The target was a bacterial DUF4242 domain-containing protein.

Target sequence: MAKPIYKVWFMNYKDPWYKLTTEEQNKLQKQVEESEKQVGGEYVMVCMSATEEWLAWGVVKYPDFESAQKHAENLFRMNWFDYVESKTYLGTEMPQA

Starting antibody Fv, with each chain numbered sequentially: VH: EVQLQQSGAELVKPGASVKLSCTASGFTIENYYLHWVKQRPEQGLEWIGRIYASDGDIKYDPKFQGKATITADTSSNAAYLQLSSLTSEDTAVYFCARRRLNRFYWGQGTLVTVSS VL: DIVLTQSPASLAVSLGQRATISCRASESLNLAQILGYHWYQQKPGQPPKLLIYRILLLASGIPTRFSGSGSRTDFTLTINPVEADDVATYYCQQDMGASPAFGGGTKLEIK

In silico complex, binder last:
């Protein structure tokens, strides 16, 4: 059985995002959510950032690394990173003592 | 320290034009939207428009089309608001603001008084 | 474009009492739009001063007697207890659309 993969993500919107209409913004966000669902990603939490470096951060759980990788490929294919800057960390759960 | 320093108060005649400046320190303007906001005496805040200096993307509230002209000069690290065909309705404090992380960081404001 | 309707236009509150200021968005805000929802305090002759950002987070140096809450359309600024220094006009703002929106303002006075 493959181990679940956790992704911690931090994000800001880039300036091209603010040139989009509300309808265009909603369409892109829906495509991201559909991609997460398609690959079996589960939102563990989504937080507004309480610091000035990032707007938001969150955690997504994937069934395996290939699922996380497929979501990343989907994001590149939709040009998501023309609109969003992010920093991400991938890992597995610490073994329990 | 990040600051927006605005030009001094203006006393102008009806029908004239005025050009207000907003000079940034602690950051470079080409990487941020700069906004202009009008506030008439004892009234609310009215958005005039914005500029993104690096690509020249400018947007105005329709109410200010033909009244306001927003420009920027990256070499002087400043944005400008020109108001034309001044009337008493243009008497107000004019603020510039930088938008970052979905909030405004305001300059001190410039009072424009239109008096015959 | 999002329109913010702020109420009341003016409010008189006794020292030590609770003041509540409301702001309603013309449409339900999505997650990205919530990140741009703020409250400002403005005293005469001064620029607006940030009080609350992202609906509920206190700006640096703002006392805890200020608080914010809200849902996708209805947002509240609470001042409890009201002190003399709180005499000012308060504005809500939303800035994740094509252009920013401001509420009409609420003038707070001590009765």
């Amino acid at each position: 059985m493959a181990k679940p993969i956790y992704k911690v993500w931090f994000m800001n919107y880039k300036d091209p995002w603010y040139k989009l209409t509300t309808e265009e913004q909603n369409k892109l966000q829906k495509q991201v959510e559909e991609s997460e669902k398609q690959v079996g990603g589960e939102y563990v939490m989504v937080c507004m950032s309480a610091t000035e470096e990032w707007l938001a951060w969150g955690v997504v759980k994937y069934p395996d690394f290939e699922s996380a990788q497929k979501h990343a490929e989907n994001l590149f294919r939709m040009n998501w990173f023309d609109y969003v800057e992010s920093k991400t960390y991938l890992g597995t759960e610490m073994p329990q003592a | 320290e990040v600051q927006l320093q605005q030009s001094g108060a203006e006393l102008v005649k009806p029908g004239a034009s005025v050009k207000l400046s907003c000079t940034a320190s602690g950051f470079t303007i080409e990487n941020y939207y700069l906004h202009w906001v009008k506030q008439r005496p004892e009234q609310g805040l009215e958005w005039i428009g914005r500029i993104y200096a690096s690509d020249g993307d400018i947007k105005y509230d329709p109410k200010f089309q033909g009244k306001a002209t927003i420009t920027a000069d990256t070499s002087s690290n400043a944005a400008y608001l020109q108001l034309s065909s001044l009337t008493s309705e243009d008497t107000a404090v004019y603020f510039c603001a930088r938008r970052r992380l979905n909030r405004f960081y305001w300059g001190q404001g410039t009072l424009v008084t239109v008096s015959s | 474009d999002i329109v913010l309707t702020q109420s009341p236009a003016s409010l008189a509150v006794s020292l030590g009492q609770r003041a509540t200021i409301s702001c309603r968005a013309s449409e339900s805000l999505n997650l990205a739009q919530i990140l741009g929802y703020h409250w400002y305090q403005q005293k005469p002759g001064q620029p607006p001063k940030l009080l609350i950002y992202r609906i509920l987070l206190l700006a640096s140096g703002i006392p805890t007697r200020f608080s914010g809450s809200g849902s996708r359309t209805d947002f509240t600024l609470t001042i409890n207890p009201v002190e003399a220094d709180d005499v000012a006009t308060y504005y809500c703002q939303q800035d994740m659309g094509a252009s920013p929106a401001f509420g009409g303002g609420t003038k707070l006075e001590i009765k």

All structures and binding effects described here were computed, and none was measured.

The first step, heavy-chain N31Q + R103G, left predicted binding essentially unchanged, and the starting design remained the parent sequence. Position 31 in CDR-H1 only grazed target Asp15 with either amide. Glycine at 103 in CDR-H3 removed a salt bridge to target Glu52, and hydrogen bonds to target Tyr18 and Ser49 disappeared elsewhere. New light-chain packing on target Leu55 and Ala56 may have compensated.

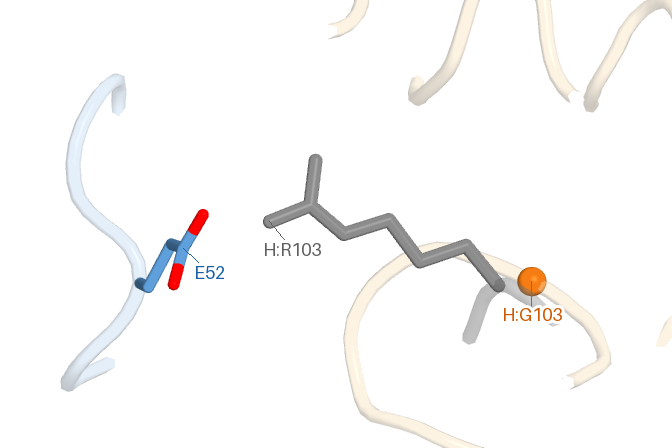
Heavy-chain R103G beside target Glu52, with the old side chain in gray, the new one in orange and target residues in blue. The close-ups each come from a single predicted structure, whose polar contacts are dashed; some don't hold up in repeat predictions, and the text doesn't count them.

Heavy-chain L101R + R103L performed about as well as the parent sequence in silico and was set aside. In CDR-H3, Leu101 had packed against target Glu52 and Leu55, whereas arginine hydrogen-bonded to the backbone of Glu52 and Glu53. Leu103 found no steady partner, so the new bonds may have offset the loss of its predecessor's salt bridge.

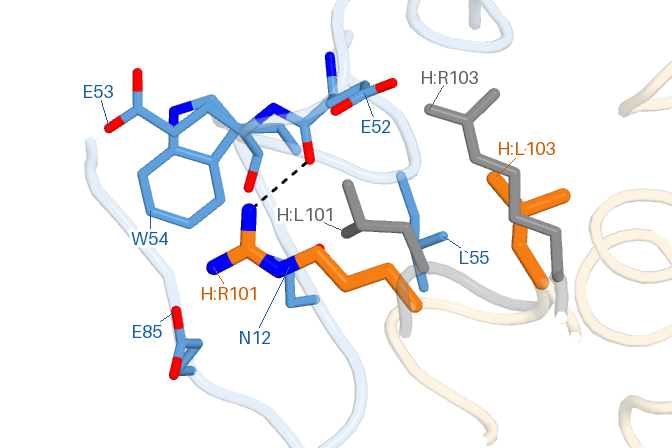
Heavy-chain L101R + R103L with target Asn12, Glu52, Glu53 and Leu55.

With light-chain A32F, the modelled interface neither improved nor deteriorated. The CDR-L1 alanine had rested against target Tyr13, which the much larger phenylalanine hardly reached. Some packing appeared elsewhere, but light-chain Asn30 lost its hydrogen bond to target Asn26. Alanine was retained.

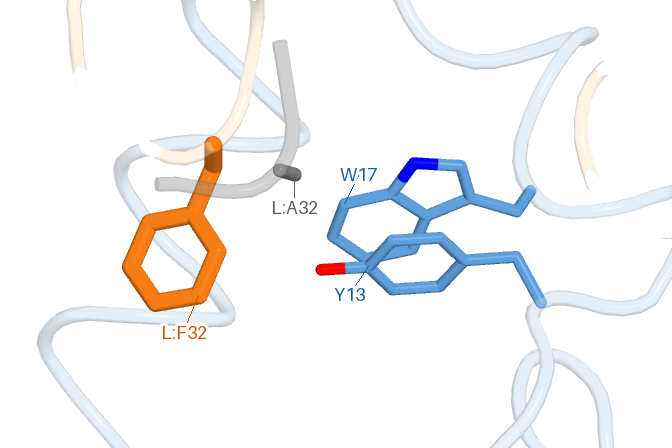
Light-chain A32F near target Tyr13 and Trp17.

Heavy-chain Y33F was predicted to strengthen binding and gave a new parent sequence. The CDR-H1 tyrosine had packed only against target Asp15. Phenylalanine extended that packing to Tyr18 and Lys19 in the same helical region and added a backbone hydrogen bond to Asp15. Losing the hydroxyl, which is costly to bury without a partner, probably let the ring settle closer. Light-chain Tyr53 and Arg54 also gained contacts with target Glu52 and Thr51, respectively.

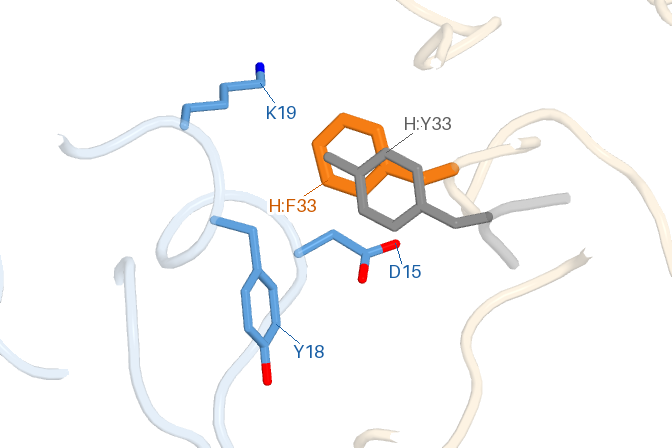
Heavy-chain Y33F with target Asp15, Tyr18 and Lys19.

The next step, heavy-chain D55H + light-chain R54W, was predicted to weaken binding severely and was rejected. Asp55 in CDR-H2 had formed a salt bridge with target Lys19. Arg54 in CDR-L2 had lain against target Met48 and Leu55 while hydrogen-bonding to the backbone of Ser49, Thr51 and Trp54. The variant could not be placed reliably on the target. Histidine lacks the negative charge and tryptophan cannot reproduce arginine's array of donors, so either change could have been responsible.

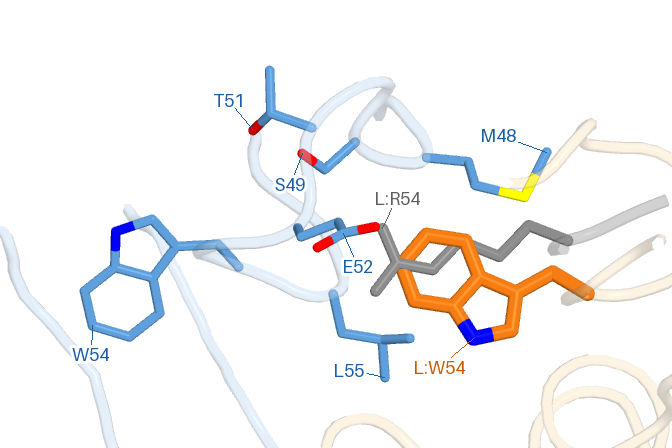
Light-chain R54W with target Met48, Ser49, Thr51, Trp54 and Leu55.

Heavy-chain A53P + N102S made no appreciable difference to predicted binding and was not kept. Position 53 in CDR-H2 had no steady target contact before or after. In CDR-H3, serine preserved the hydrogen bond that Asn102 had made to target Tyr18 but gave up the packing on Leu55, which heavy-chain Leu101 took over. Heavy-chain Arg100 gained a salt bridge to target Glu52, while light-chain Arg54 lost some of its backbone bonds.

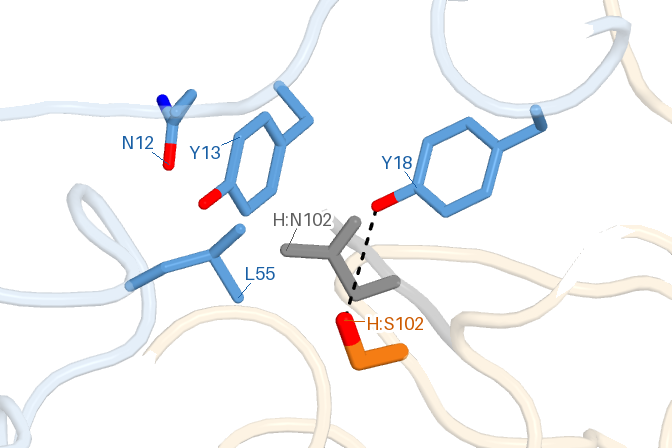
Heavy-chain N102S near target Tyr18 and Leu55.

After heavy-chain Y52R + D57E, the modelled interface deteriorated sharply, and the pair was discarded. In CDR-H2, Tyr52 had packed on target Asp15, and Asp57 had formed a salt bridge with Lys19. No trustworthy binding pose emerged for the variant. Arginine might have paired with Asp15, but it also replaced a flat ring with a positive charge near Lys19, and the longer glutamate may have fitted poorly. The two effects could not be separated.

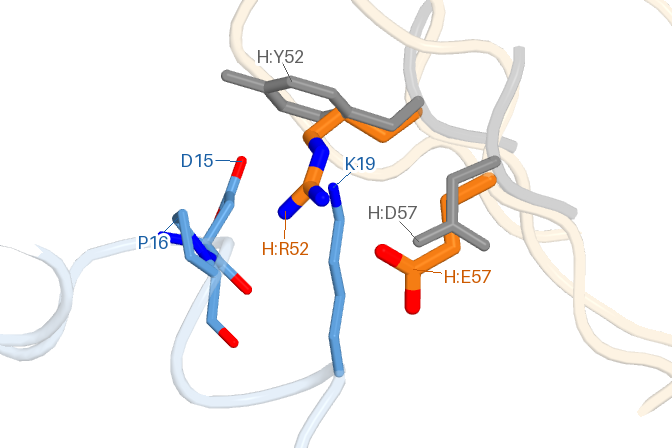
Heavy-chain Y52R + D57E, laid onto the earlier design's pose, with target Asp15, Pro16 and Lys19.

Light-chain Y53D matched the parent sequence in silico without displacing it. This framework tyrosine had packed against target Glu52, whereas aspartate made no lasting contact, and light-chain Leu35 picked up packing on target Ala56. The ring's contact therefore seemed dispensable.

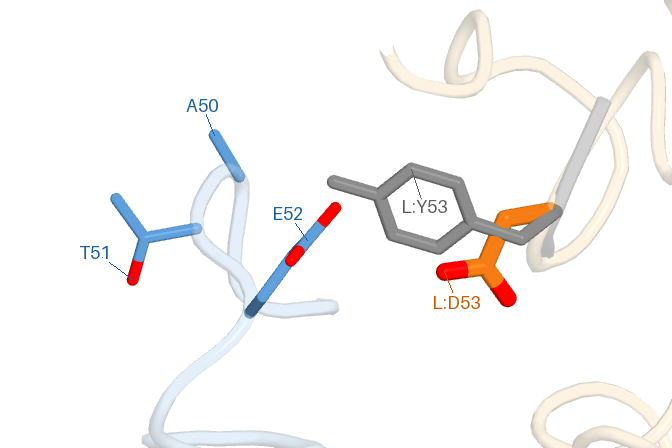
Light-chain Y53D beside target Ala50, Thr51 and Glu52.

Predicted binding also held level with heavy-chain D57N, which was not carried forward. Asparagine still packed against target Lys19 but could not form the salt bridge. The charge at 57 appeared unnecessary, perhaps because heavy-chain Asp55 remained available to that lysine and new contacts arose with target Tyr18, Thr22 and Ala56.

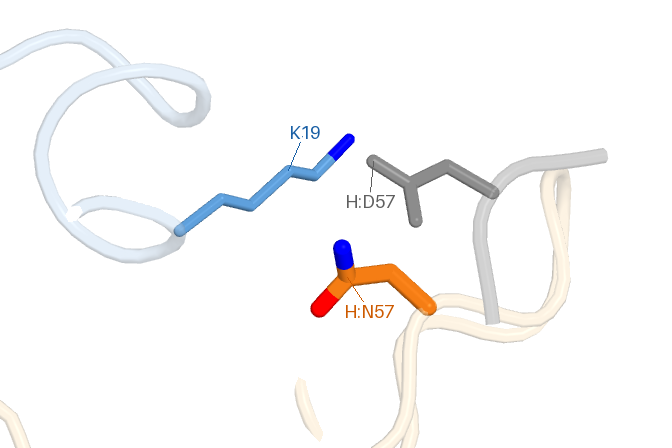
Heavy-chain D57N with target Lys19.

Light-chain A98N had little net effect on the modelled interface, and alanine stayed. The CDR-L3 alanine had only skirted target Tyr18 and nearby residues. Asparagine made a backbone-to-backbone hydrogen bond with Tyr18, bonded to the backbone of Lys19 and packed against that residue. These additions brought no predicted benefit, possibly because they merely replaced bonds to water.

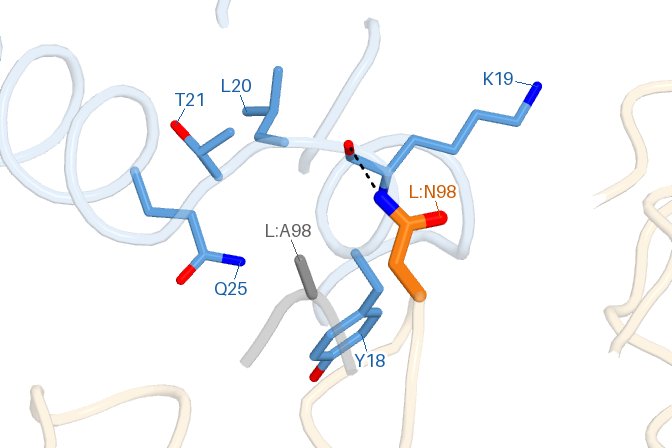
Light-chain A98N with target Tyr18, Lys19, Leu20, Thr21 and Gln25.

Heavy-chain L101R + light-chain M96G outperformed the parent sequence in silico and replaced it. Leu101, by now scarcely in contact, gave way to an arginine that hydrogen-bonded to target Asn12 and the backbone of Glu52 and Glu53, and packed on Asn12 and Leu55. A long cationic donor plausibly suited this acidic loop. In CDR-L3, glycine surrendered methionine's packing on target Tyr13, Tyr18 and Leu55, perhaps making room for a closer fit. L101R had been neutral when paired with R103L, and neither change was tested alone, so the gain belonged to the pair.

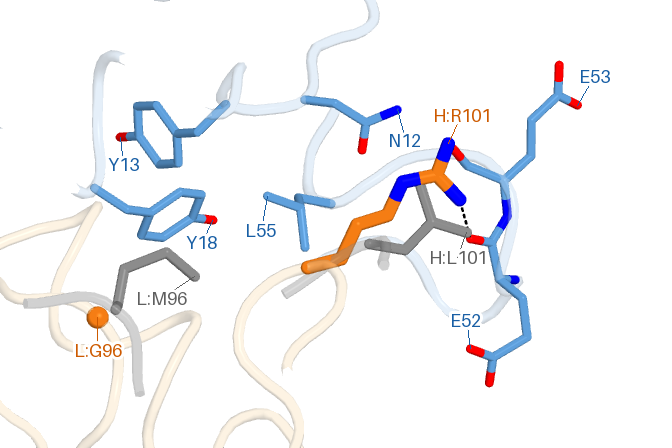
Heavy-chain L101R + light-chain M96G with target Asn12, Tyr13, Tyr18, Glu52, Glu53 and Leu55.

Heavy-chain R99T was neutral for predicted binding and was not adopted. The CDR-H3 arginine had packed against target Tyr18, and the short threonine made no steady contact. That packing evidently contributed little in the model.

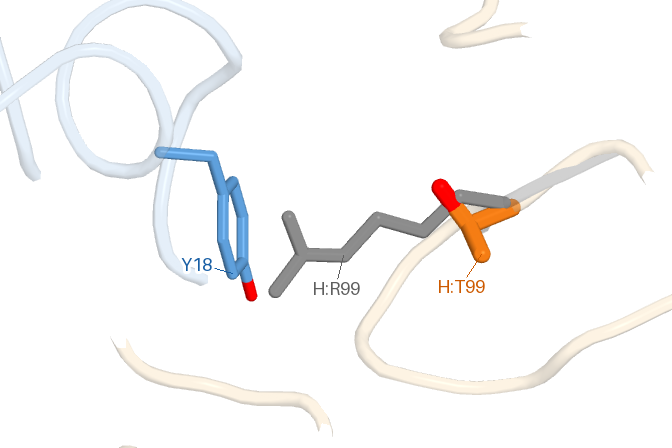
Heavy-chain R99T near target Tyr18.

The modelled interface improved with light-chain D95A, which entered the parent sequence. Neither aspartate nor alanine at this CDR-L3 position made a steady contact with the target, so the contacts did not explain the gain. Removing the charge may have altered the loop's shape or its electrostatic surroundings.

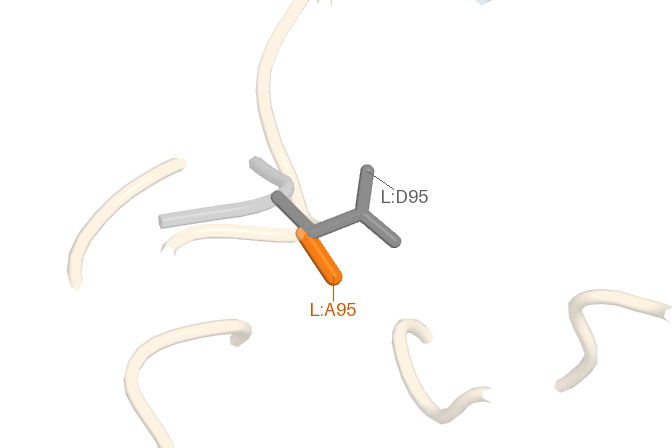
Light-chain D95A, with no target residue close enough to be drawn.

Heavy-chain R99Q + light-chain L31R was predicted to strengthen binding further, and both changes were carried forward. Gln99 only brushed target Tyr18, where arginine had packed. In CDR-L1, Leu31 had marginal contacts with target Tyr13 and Gln29, and arginine extended just as loosely toward Trp9, Glu33 and Val46. The firmer gains lay elsewhere, as light-chain Asn30, Gln33 and Arg54 formed hydrogen bonds to target Gln25, Thr22 and the Thr51 backbone, respectively. Heavy-chain Asn102 lost its hydrogen bond to Tyr18 and its packing on Leu55. The pair may have worked by shifting the light-chain loops, though neither change could be credited alone.

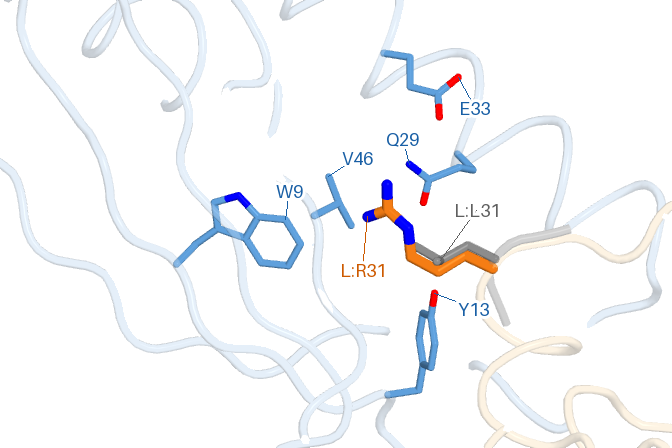
Light-chain L31R with target Trp9, Tyr13, Gln29, Glu33 and Val46.

Heavy-chain N102D + light-chain L35E underperformed the parent sequence by a wide margin in silico and was dropped. Leu35 in CDR-L1 had covered target Met48, Leu55 and Ala56, a hydrophobic patch on the strands, and glutamate retained only the Leu55 contact. Asp102 largely withdrew from target Tyr18, against which asparagine had packed. Both changes put a carboxylate beside nonpolar or aromatic surface, where the cost of shedding water probably went unpaid.

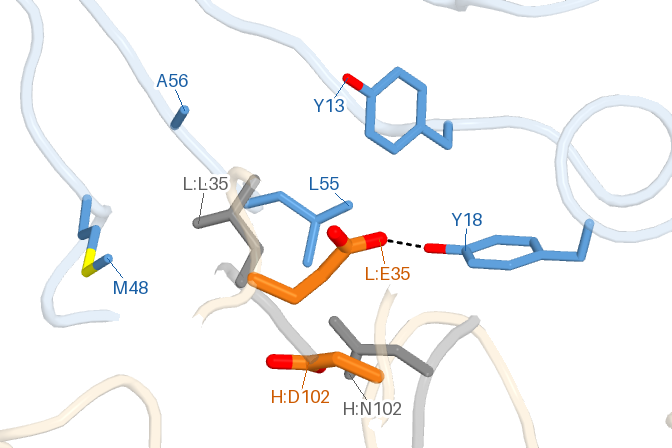
Light-chain L35E + heavy-chain N102D with target Tyr13, Tyr18, Met48, Leu55 and Ala56.

Light-chain L57I left predicted binding where it was, and leucine was kept. Both isomers packed against target Ala50 from CDR-L2, suggesting that this contact was indifferent to where the side chain branched.

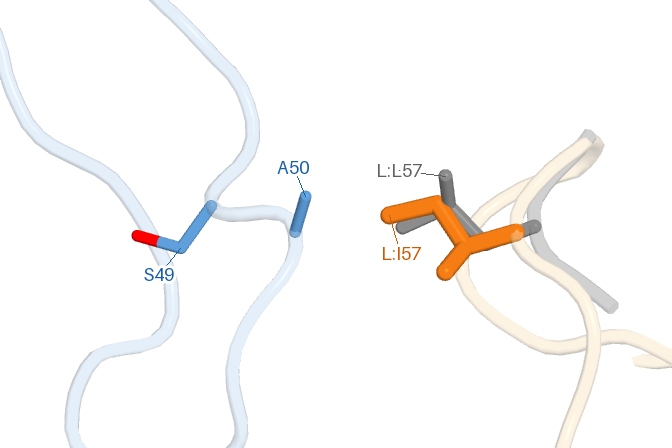
Light-chain L57I beside target Ser49 and Ala50.

With heavy-chain R50K, the modelled interface was about as good as before, and the parent sequence stood. The CDR-H2 arginine had lain at the fringe of target Tyr18 and Lys19. Lysine kept the charge and hydrogen-bonded to the Tyr18 backbone, but the added bond brought no evident advantage.

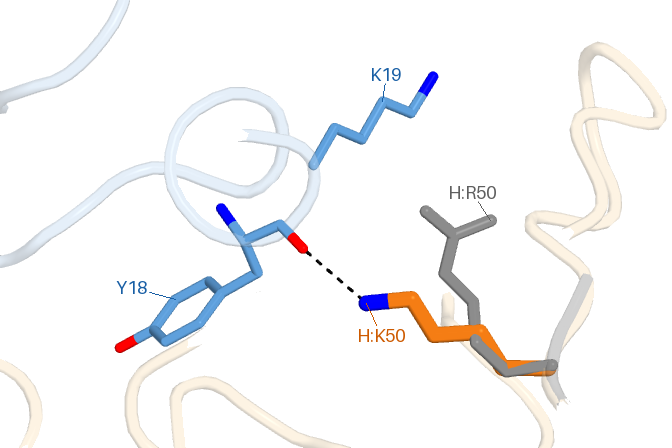
Heavy-chain R50K with target Tyr18 and Lys19.

The best design overall carried heavy-chain Y33F + R99Q + L101R and light-chain L31R + D95A + M96G. It far outperformed the starting design in silico, and its interface was predicted with confidence.

Final sequence: VH: EVQLQQSGAELVKPGASVKLSCTASGFTIENYFLHWVKQRPEQGLEWIGRIYASDGDIKYDPKFQGKATITADTSSNAAYLQLSSLTSEDTAVYFCARQRRNRFYWGQGTLVTVSS VL: DIVLTQSPASLAVSLGQRATISCRASESLNRAQILGYHWYQQKPGQPPKLLIYRILLLASGIPTRFSGSGSRTDFTLTINPVEADDVATYYCQQAGGASPAFGGGTKLEIK

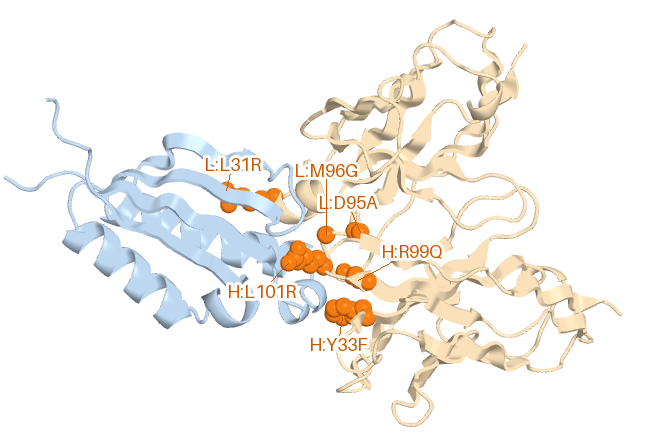
The final complex, with the target in pale blue, the binder in pale orange and side chains that differ from the start as orange spheres.

The predictions favored a binder that engaged three neighboring surfaces. On the helical stretch bearing target Asp15, Tyr18 and Lys19, they favored phenylalanine over tyrosine at heavy-chain 33, with Tyr52 packing alongside and Asp55 pairing with the lysine. Heavy-chain 57 accepted a neutral amide, and heavy-chain 102 accommodated a small, uncharged polar residue. Further along the helical surface, light-chain Asn30, Gln33 and the Gly96 backbone supplied hydrogen bonds to target Thr22, Gln25 and Asn26.

The strand patch of target Met48, Leu55 and Ala56 was suited to nonpolar cover, provided by light-chain Leu35 and Leu56 and the stem of Arg54. The adjoining loop, from target Ser49 to Glu53, was suited to arginines that could bond to its backbone, at light-chain 54 and heavy-chain 101. The salt bridge from heavy-chain Arg103 to target Glu52 appeared more negotiable. Away from these anchors, the predictions favored alanine at light-chain 95 and, as a pair, heavy-chain Gln99 with light-chain Arg31.

The changes to avoid, each seen only in a pair, were those that put acids against the hydrophobic patch and target Tyr18, replaced heavy-chain Asp55 together with light-chain Arg54, or exchanged heavy-chain Tyr52 and Asp57 for longer charged residues. Extra bulk or an extra hydrogen bond at the rim was not enough by itself to improve predicted binding.